A binder for this site on aminoglycoside 6'-N-acetyltransferase I, from Actinomycetes, must recognize a surface built mostly of loops, where nonpolar side chains lie among charged groups and exposed backbone. It has to cover the former without leaving the latter short of polar partners. All structures and binding outcomes here are computed predictions rather than experimental measurements.

Target sequence: MANRLGKFVIRRARAEDLDALHAMQDAAGHPRWGGDALQSSGHRVVQVALLGGALVGAGKTHLHREPDGPAPAGHYLGGVVVHPRFRRQGVGAGLTLARLDWIWERAESAYYFTNERNTASLRMHSRLGFAEIARRPSFHGVPADDPLSQLVLFRAAR

Starting design, a 63-residue minibinder: SKRREELIDEIERTIRYLIFIAENVEPQEEHFKDQGKSPGAVGEAFMRALKLLIKLIEELEKV

Co-folded model of the target and the binder:
């Protein structure tokens, strides 16, 4: 389903988006996702943001099947990349809201974690209804940015 | 003594972090890509932690 946020349209990624996605990722200095990463399934979604037909952002989810201490099994917000010239124009928030809509059709909770020093992301997710439920040096095989900082685990309810 | 205890704790945490990175390279590479970090970010994190470990050991020797 196409989702419109201001001038941007958000929809599920298609295989034909791969070249445009890679060009946008190159412009952002972001590593390219592999072609299989564009496939949505019952366990994850990949979405793209378009402005006038041009791909300007992408976001995906990730399903963790097993808990890891205080980090539940469930649907997590995964990677987001936004073209540098379109940052701070709502694309990132739109991709987050669209991924949450997908998760709400499948679960009552959505999760997200990032380093405690990423205050901009923490603030944005708080405004979208996420609340901190734990801090730890690692979650689900992913460590904090350095040995002496922690990841912050967020949860939002439907 | 408090400083010594803090350094021992930080050394242990740094060693555990290094072991964690070594045991979980592939998931970390996917996570760093998702966060927009450059290729080689796992190796860079490992080297930063190793350099930190050396500094912590040097500080412990002074205490």
């Amino acid at each position: 389903m196409a989702n419109r946020l201001g001038k941007f349209v958000i929809r599920r990624a298609r295989a034909e988006d791969l070249d445009a996605l890679h060009a946008m990722q190159d412009a952002a200095g972001h590593p390219r996702w592999g072609g299989d990463a564009l496939q949505s399934s019952g366990h994850r979604v990949v979405q793209v943001a378009l402005l006038g037909g041009a791909l300007v952002g992408a976001g995906k989810t990730h399903l963790h099947r097993e808990p890891d201490g205080p980090a539940p099994a469930g649907h997590y917000l995964g990677g987001v990349v936004v073209h540098p010239r379109f940052r701070r124009q709502g694309v990132g928030a739109g991709l987050t809201l669209a991924r949450l809509d997908w998760i709400w059709e499948r679960a009552e909770s959505a999760y997200y974690f990032t380093n405690e020093r990423n205050t901009a992301s923490l603030r944005m997710h708080s405004r979208l209804g996420f609340a901190e439920i734990a801090r730890r040096p690692s979650f689900h095989g992913v460590p904090a940015d350095d040995p002496l900082s922690q990841l912050v685990l967020f949860r939002a309810a439907r | 003594s408090k400083r010594r205890e803090e350094l021992i704790d930080e050394i242990e945490r740094t060693i555990r972090y290094l072991i964690f990175i070594a045991e979980n390279v592939e998931p970390q590479e996917e996570h760093f890509k998702d966060q927009g970090k450059s290729p080689g970010a796992v190796g860079e994190a490992f080297m930063r932690a190793l350099k930190l470990l050396i500094k912590l050991i040097e500080e412990l020797e002074k205490v």

The binder initially lays its first helix along the target's S138–L148 loop, which its second and third helices also touch. Binder D34 forms a salt bridge with target K60.

## Step 1: Y17E + F20L

Y17E + F20L ranks far worse than the starting design. Binder Y17 packs against target P143, D146 and P147 and hydrogen-bonds to the A144 backbone, while binder F20 covers target S138 and G141–P143. The variant has no reliable pose. Losing both rings plausibly removes much of the packing, though their effects cannot be separated here.

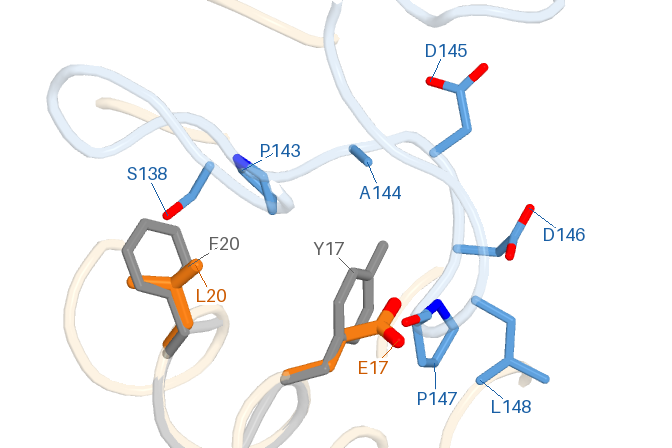
Y17E + F20L overlaid on the earlier pose near target S138 and P143–L148, with old side chains gray, new ones orange and target residues blue. Throughout, dashed lines are the polar contacts of just the one model drawn; the text counts only contacts that most of the models share.

## Step 2: R13I + P27A

With R13I + P27A, predicted affinity decreases sharply. Binder R13, in the first helix, rests against target L148, and binder P27, in the second, grazes target G141. The variant cannot be placed with confidence, and these modest contacts do not explain so large a loss.

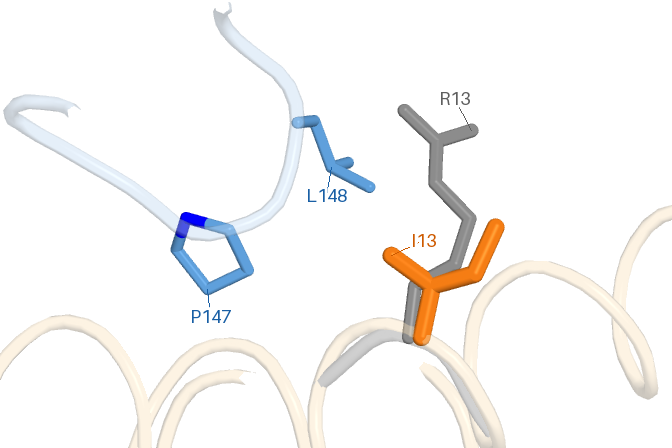
R13I overlaid on the earlier pose beside target P147 and L148.

## Step 3: Y17V + Q28K

Y17V + Q28K is strongly disfavored by the calculation. Binder Y17 and Q28 both contact target P143, and no dependable pose remains once they are replaced. Valine lacks tyrosine's reach and hydroxyl, while lysine brings a charge near a proline ring; either could be responsible.

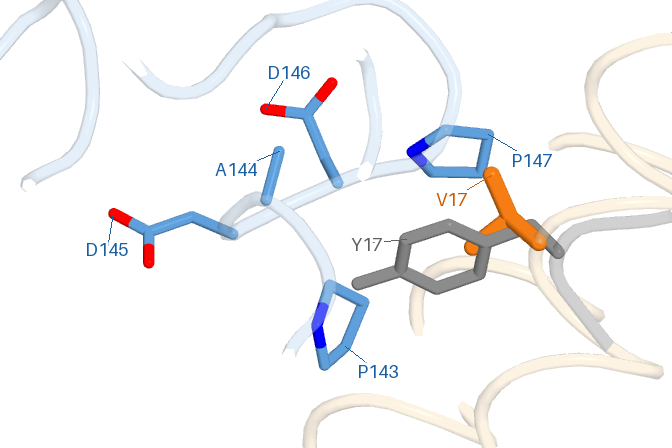
Y17V overlaid on the earlier pose beside target P143–P147.

## Step 4: R13A + L52F

R13A + L52F is a much poorer predicted binder. Originally, binder R13 meets target L148, and binder L52, in the third helix, meets target P147 and L148. The variant's placement is uncertain, leaving it unclear whether the shortened side chain or the enlarged one matters.

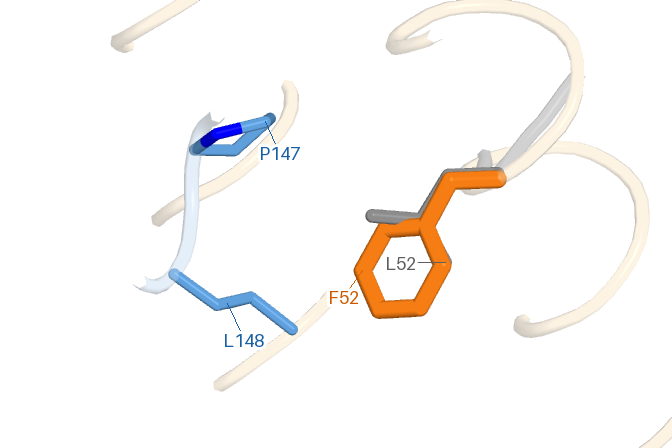
L52F overlaid on the earlier pose near target P147 and L148.

## Step 5: K33L + L52F

K33L + L52F ranks better and becomes the best design so far. Binder K33, in the second helix, only brushes target W33, whereas L33 packs against target P31 and makes a backbone hydrogen bond to target H30. Binder F52 retains leucine's contacts with target P147 and L148.

Both new side chains suit their nonpolar neighbors, and neither can take sole credit. Since phenylalanine is accommodated here, suspicion in step 4 shifts toward R13A.

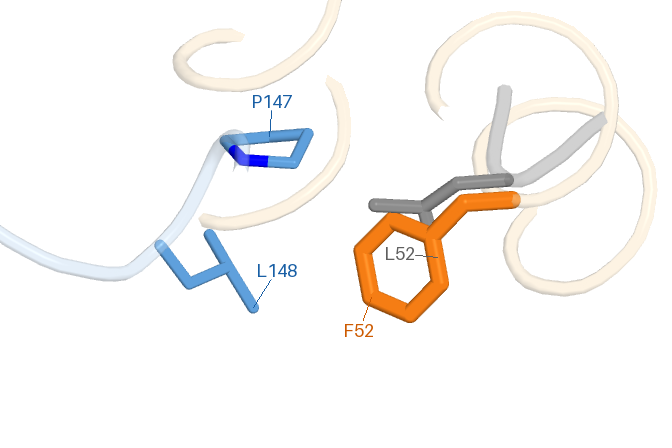
L52F beside target P147 and L148.

## Step 6: H31Y + A45K

Predicted binding is improved by H31Y + A45K, and both substitutions are carried forward. In the second helix, binder H31 touches target V142; Y31 keeps that contact and reaches target F113, presumably through its greater length and aromatic surface. In the third helix, binder A45 has no persistent partner, while K45 lightly contacts target P143–D145, where backbone carbonyls and an aspartate could welcome its charge. The gain belongs to the pair.

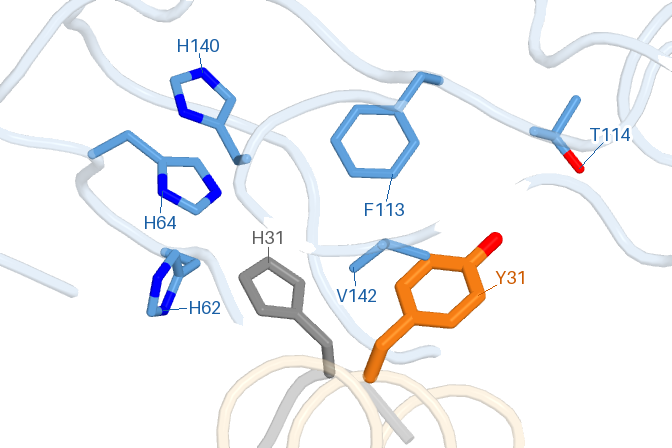
H31Y among target H62, H64, F113, T114, H140 and V142.

## Step 7: Q28L

Q28L ranks far worse than the best design so far. Binder Q28 packs against target P143, but the leucine variant yields no trustworthy pose. Leucine might seem a natural partner for proline, so this contact does not explain the result. Glutamine's amide may matter, which would also fit the lysine variant in step 3.

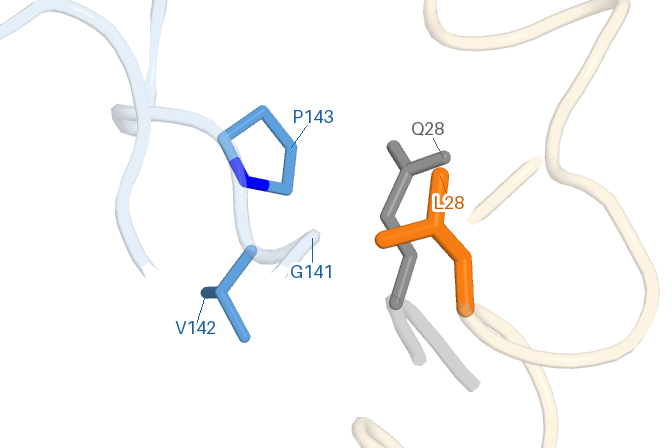
Q28L near target G141, V142 and P143.

## Step 8: E10K

E10K leaves predicted binding essentially unchanged and is not retained. Both glutamate and lysine at this first-helix position lean on target L148. The contact probably uses the aliphatic part of the side chain, making the terminal charge unimportant.

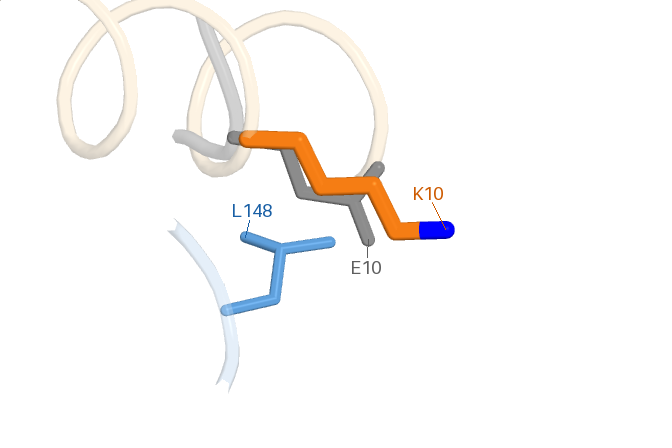
E10K beside target L148.

## Step 9: F20E

Predicted binding is greatly reduced by F20E. Binder F20 spans target S138 and G141–P143, and with glutamate the complex is no longer confidently modelled. This stretch offers no positive partner for a carboxylate, so the likely cost is lost ring packing together with an unsatisfied charge.

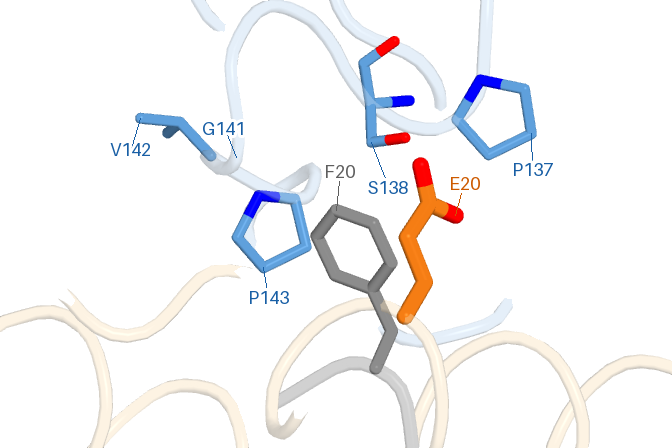
F20E overlaid on the earlier pose near target P137, S138 and G141–P143.

## Step 10: N24L + K37D

The calculation strongly disfavors N24L + K37D, a pair of substitutions in the binder's loops. L24 keeps asparagine's contact with target G141, but D37 loses lysine's faint contact with target P31, and the pose shifts.

Binder I21 and A49 gain packing on target P143 and P147, respectively, and binder K45 forms a salt bridge with target D145. Meanwhile binder F20, P27 and Q28 lose target V142, G141 and P143, respectively. The new contacts apparently fail to compensate for this loosened grip.

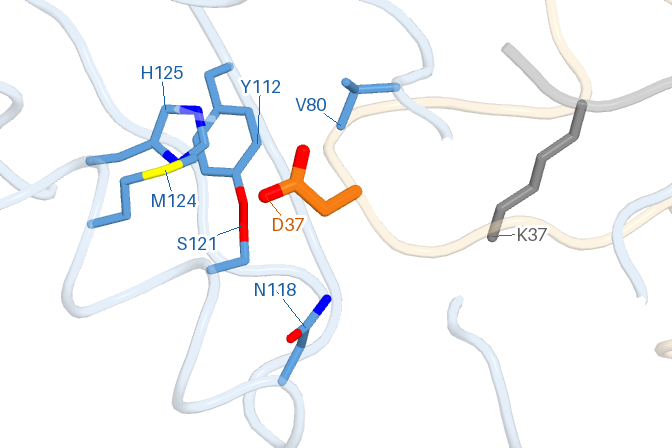
K37D, with the old binder overlaid on the new pose, shown with target V80, Y112, N118, S121, M124 and H125.

## Step 11: Y17E + S38A

For Y17E + S38A, predicted affinity decreases steeply. Binder Y17 packs on target P143, D146 and P147 and now hydrogen-bonds to the backbone of both A144 and D145, while binder S38, in a loop, merely skims target P31. No convincing pose survives. Y17E is the likelier cause, since it removes the ring and brings negative charge toward the target's aspartates, but it is not tested alone.

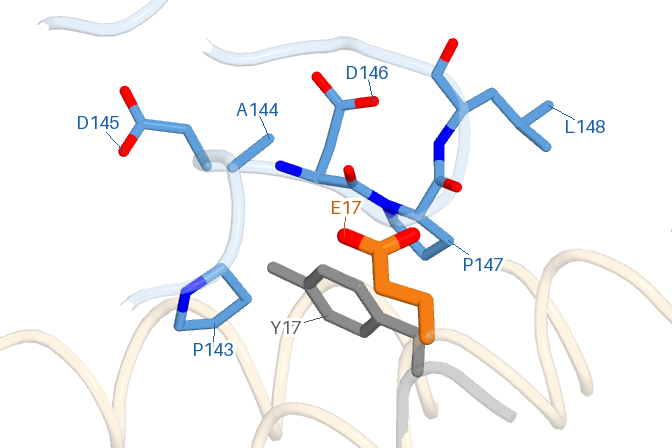
Y17E overlaid on the earlier pose beside target P143–L148.

## Step 12: Y31K + G36R

Y31K + G36R ranks far worse. Binder Y31 lies against target F113 and V142, and binder G36, in a loop, makes a backbone hydrogen bond to target H30. The variant's binding mode is unresolved. Lysine may be a poor substitute for the ring, and arginine may crowd a close approach that glycine permits.

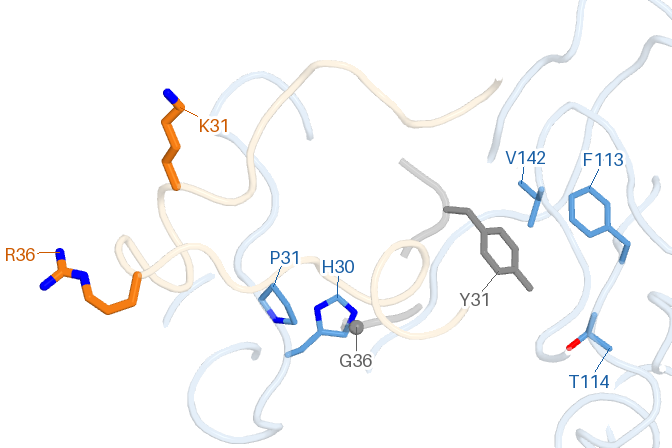
Y31K + G36R overlaid on the earlier pose near target H30, P31, F113, T114 and V142.

## Step 13: F20I

F20I makes a much poorer predicted binder. Binder I20 still touches target S138 and P143 but gives up G141 and V142, and binder P27 also loses target G141. Hydrophobicity alone appears insufficient: a broad, flat ring seems necessary to cover this loop, consistent with the glutamate and leucine variants.

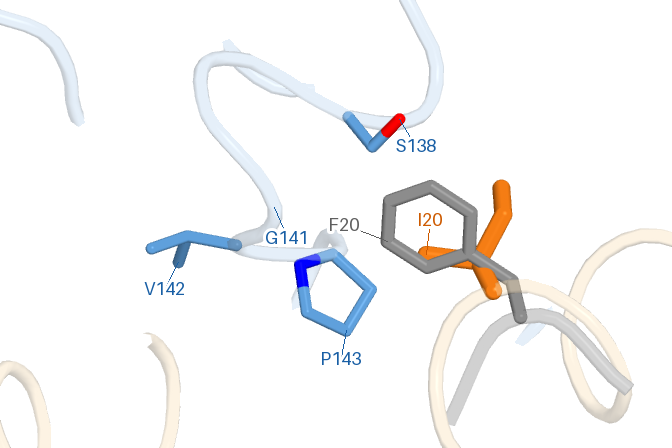
F20I beside target S138 and G141–P143.

## Step 14: S38P + K45E

With S38P + K45E, predicted binding is heavily reduced. Binder S38 has only a glancing contact with target P31, as does binder K45 with target P143–D145, yet the variant has no reliable placement. Glutamate could be repelled by target D145, or proline could distort the binder's loop.

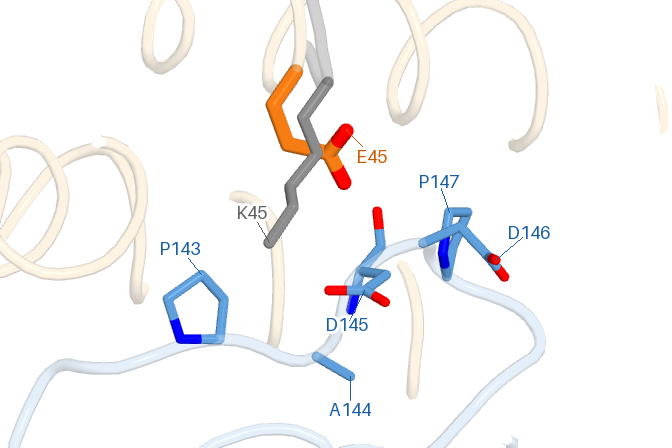
K45E near target P143–P147.

## Step 15: P27V

P27V is favored by the calculation and joins the best design so far. Binder P27 by now packs against target G141, and V27 does the same, so the contacts do not account for the gain. Valine may fit more closely, or its backbone NH may help the second helix.

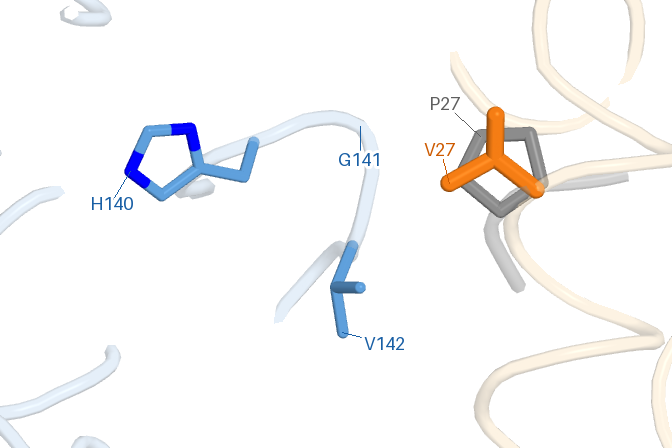
P27V beside target H140, G141 and V142.

## Step 16: E10K

On the V27 background, E10K ranks about the same, and glutamate stays. Either binder side chain again packs against target L148, supporting the inference that the sign of the charge matters little here.

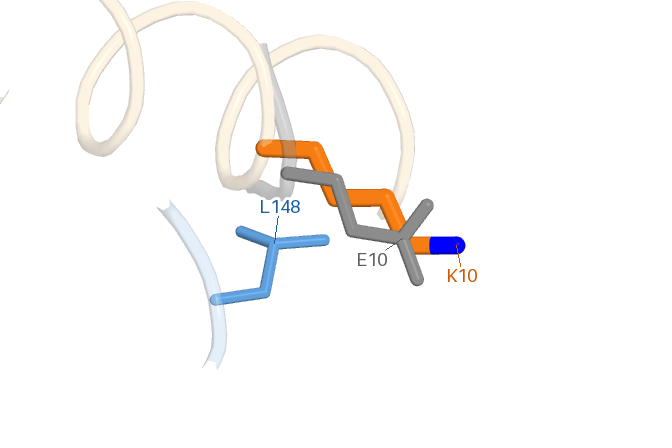
E10K next to target L148.

## What the predictions favor

The best design overall carries P27V + H31Y + K33L + A45K + L52F. It ranks far better than the start and has a confidently modelled interface.

Final design: SKRREELIDEIERTIRYLIFIAENVEVQEEYFLDQGKSPGAVGEKFMRALKFLIKLIEELEKV

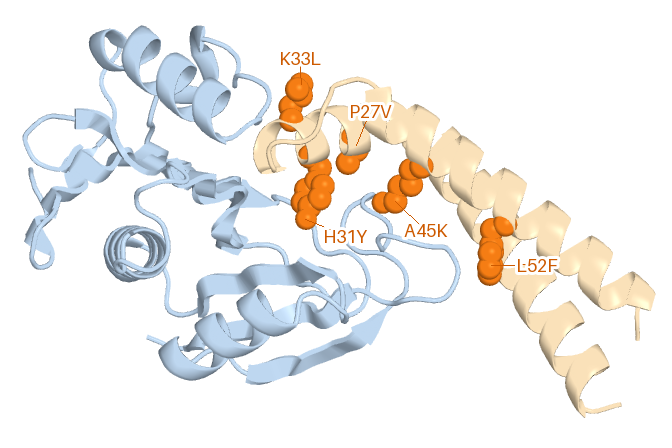
The final complex, with the target pale blue, the binder pale orange and side chains that differ from the start as orange spheres.

The predictions favor aromatic coverage of the target's S138–L148 loop. Binder F20 covers G141–P143, and binder Y17 combines proline packing with hydrogen bonds to the A144–D146 backbone. Binder Q28 is best kept against P143, with valine at binder position 27 against G141.

Substitutions accepted only in pairs supply the surroundings: Y31 against target F113 and V142, L33 against target P31, F52 against target P147 and L148, and K45, which in the final model hydrogen-bonds to the target's P143 and A144 backbone. Binder R48 bonds to the target's D145 backbone, while binder D34 pairs with target K60 and bonds to the G79 backbone; neither position is varied.

The clearest things to avoid are glutamate or isoleucine at binder position 20 and leucine at 28. Paired substitutions also caution against replacing binder R13, Y17 or Y31, altering the loop residues at 24 and 36–38, or placing an acid at 17 or 45, near the target's aspartates. Binder position 10 accepts either glutamate or lysine.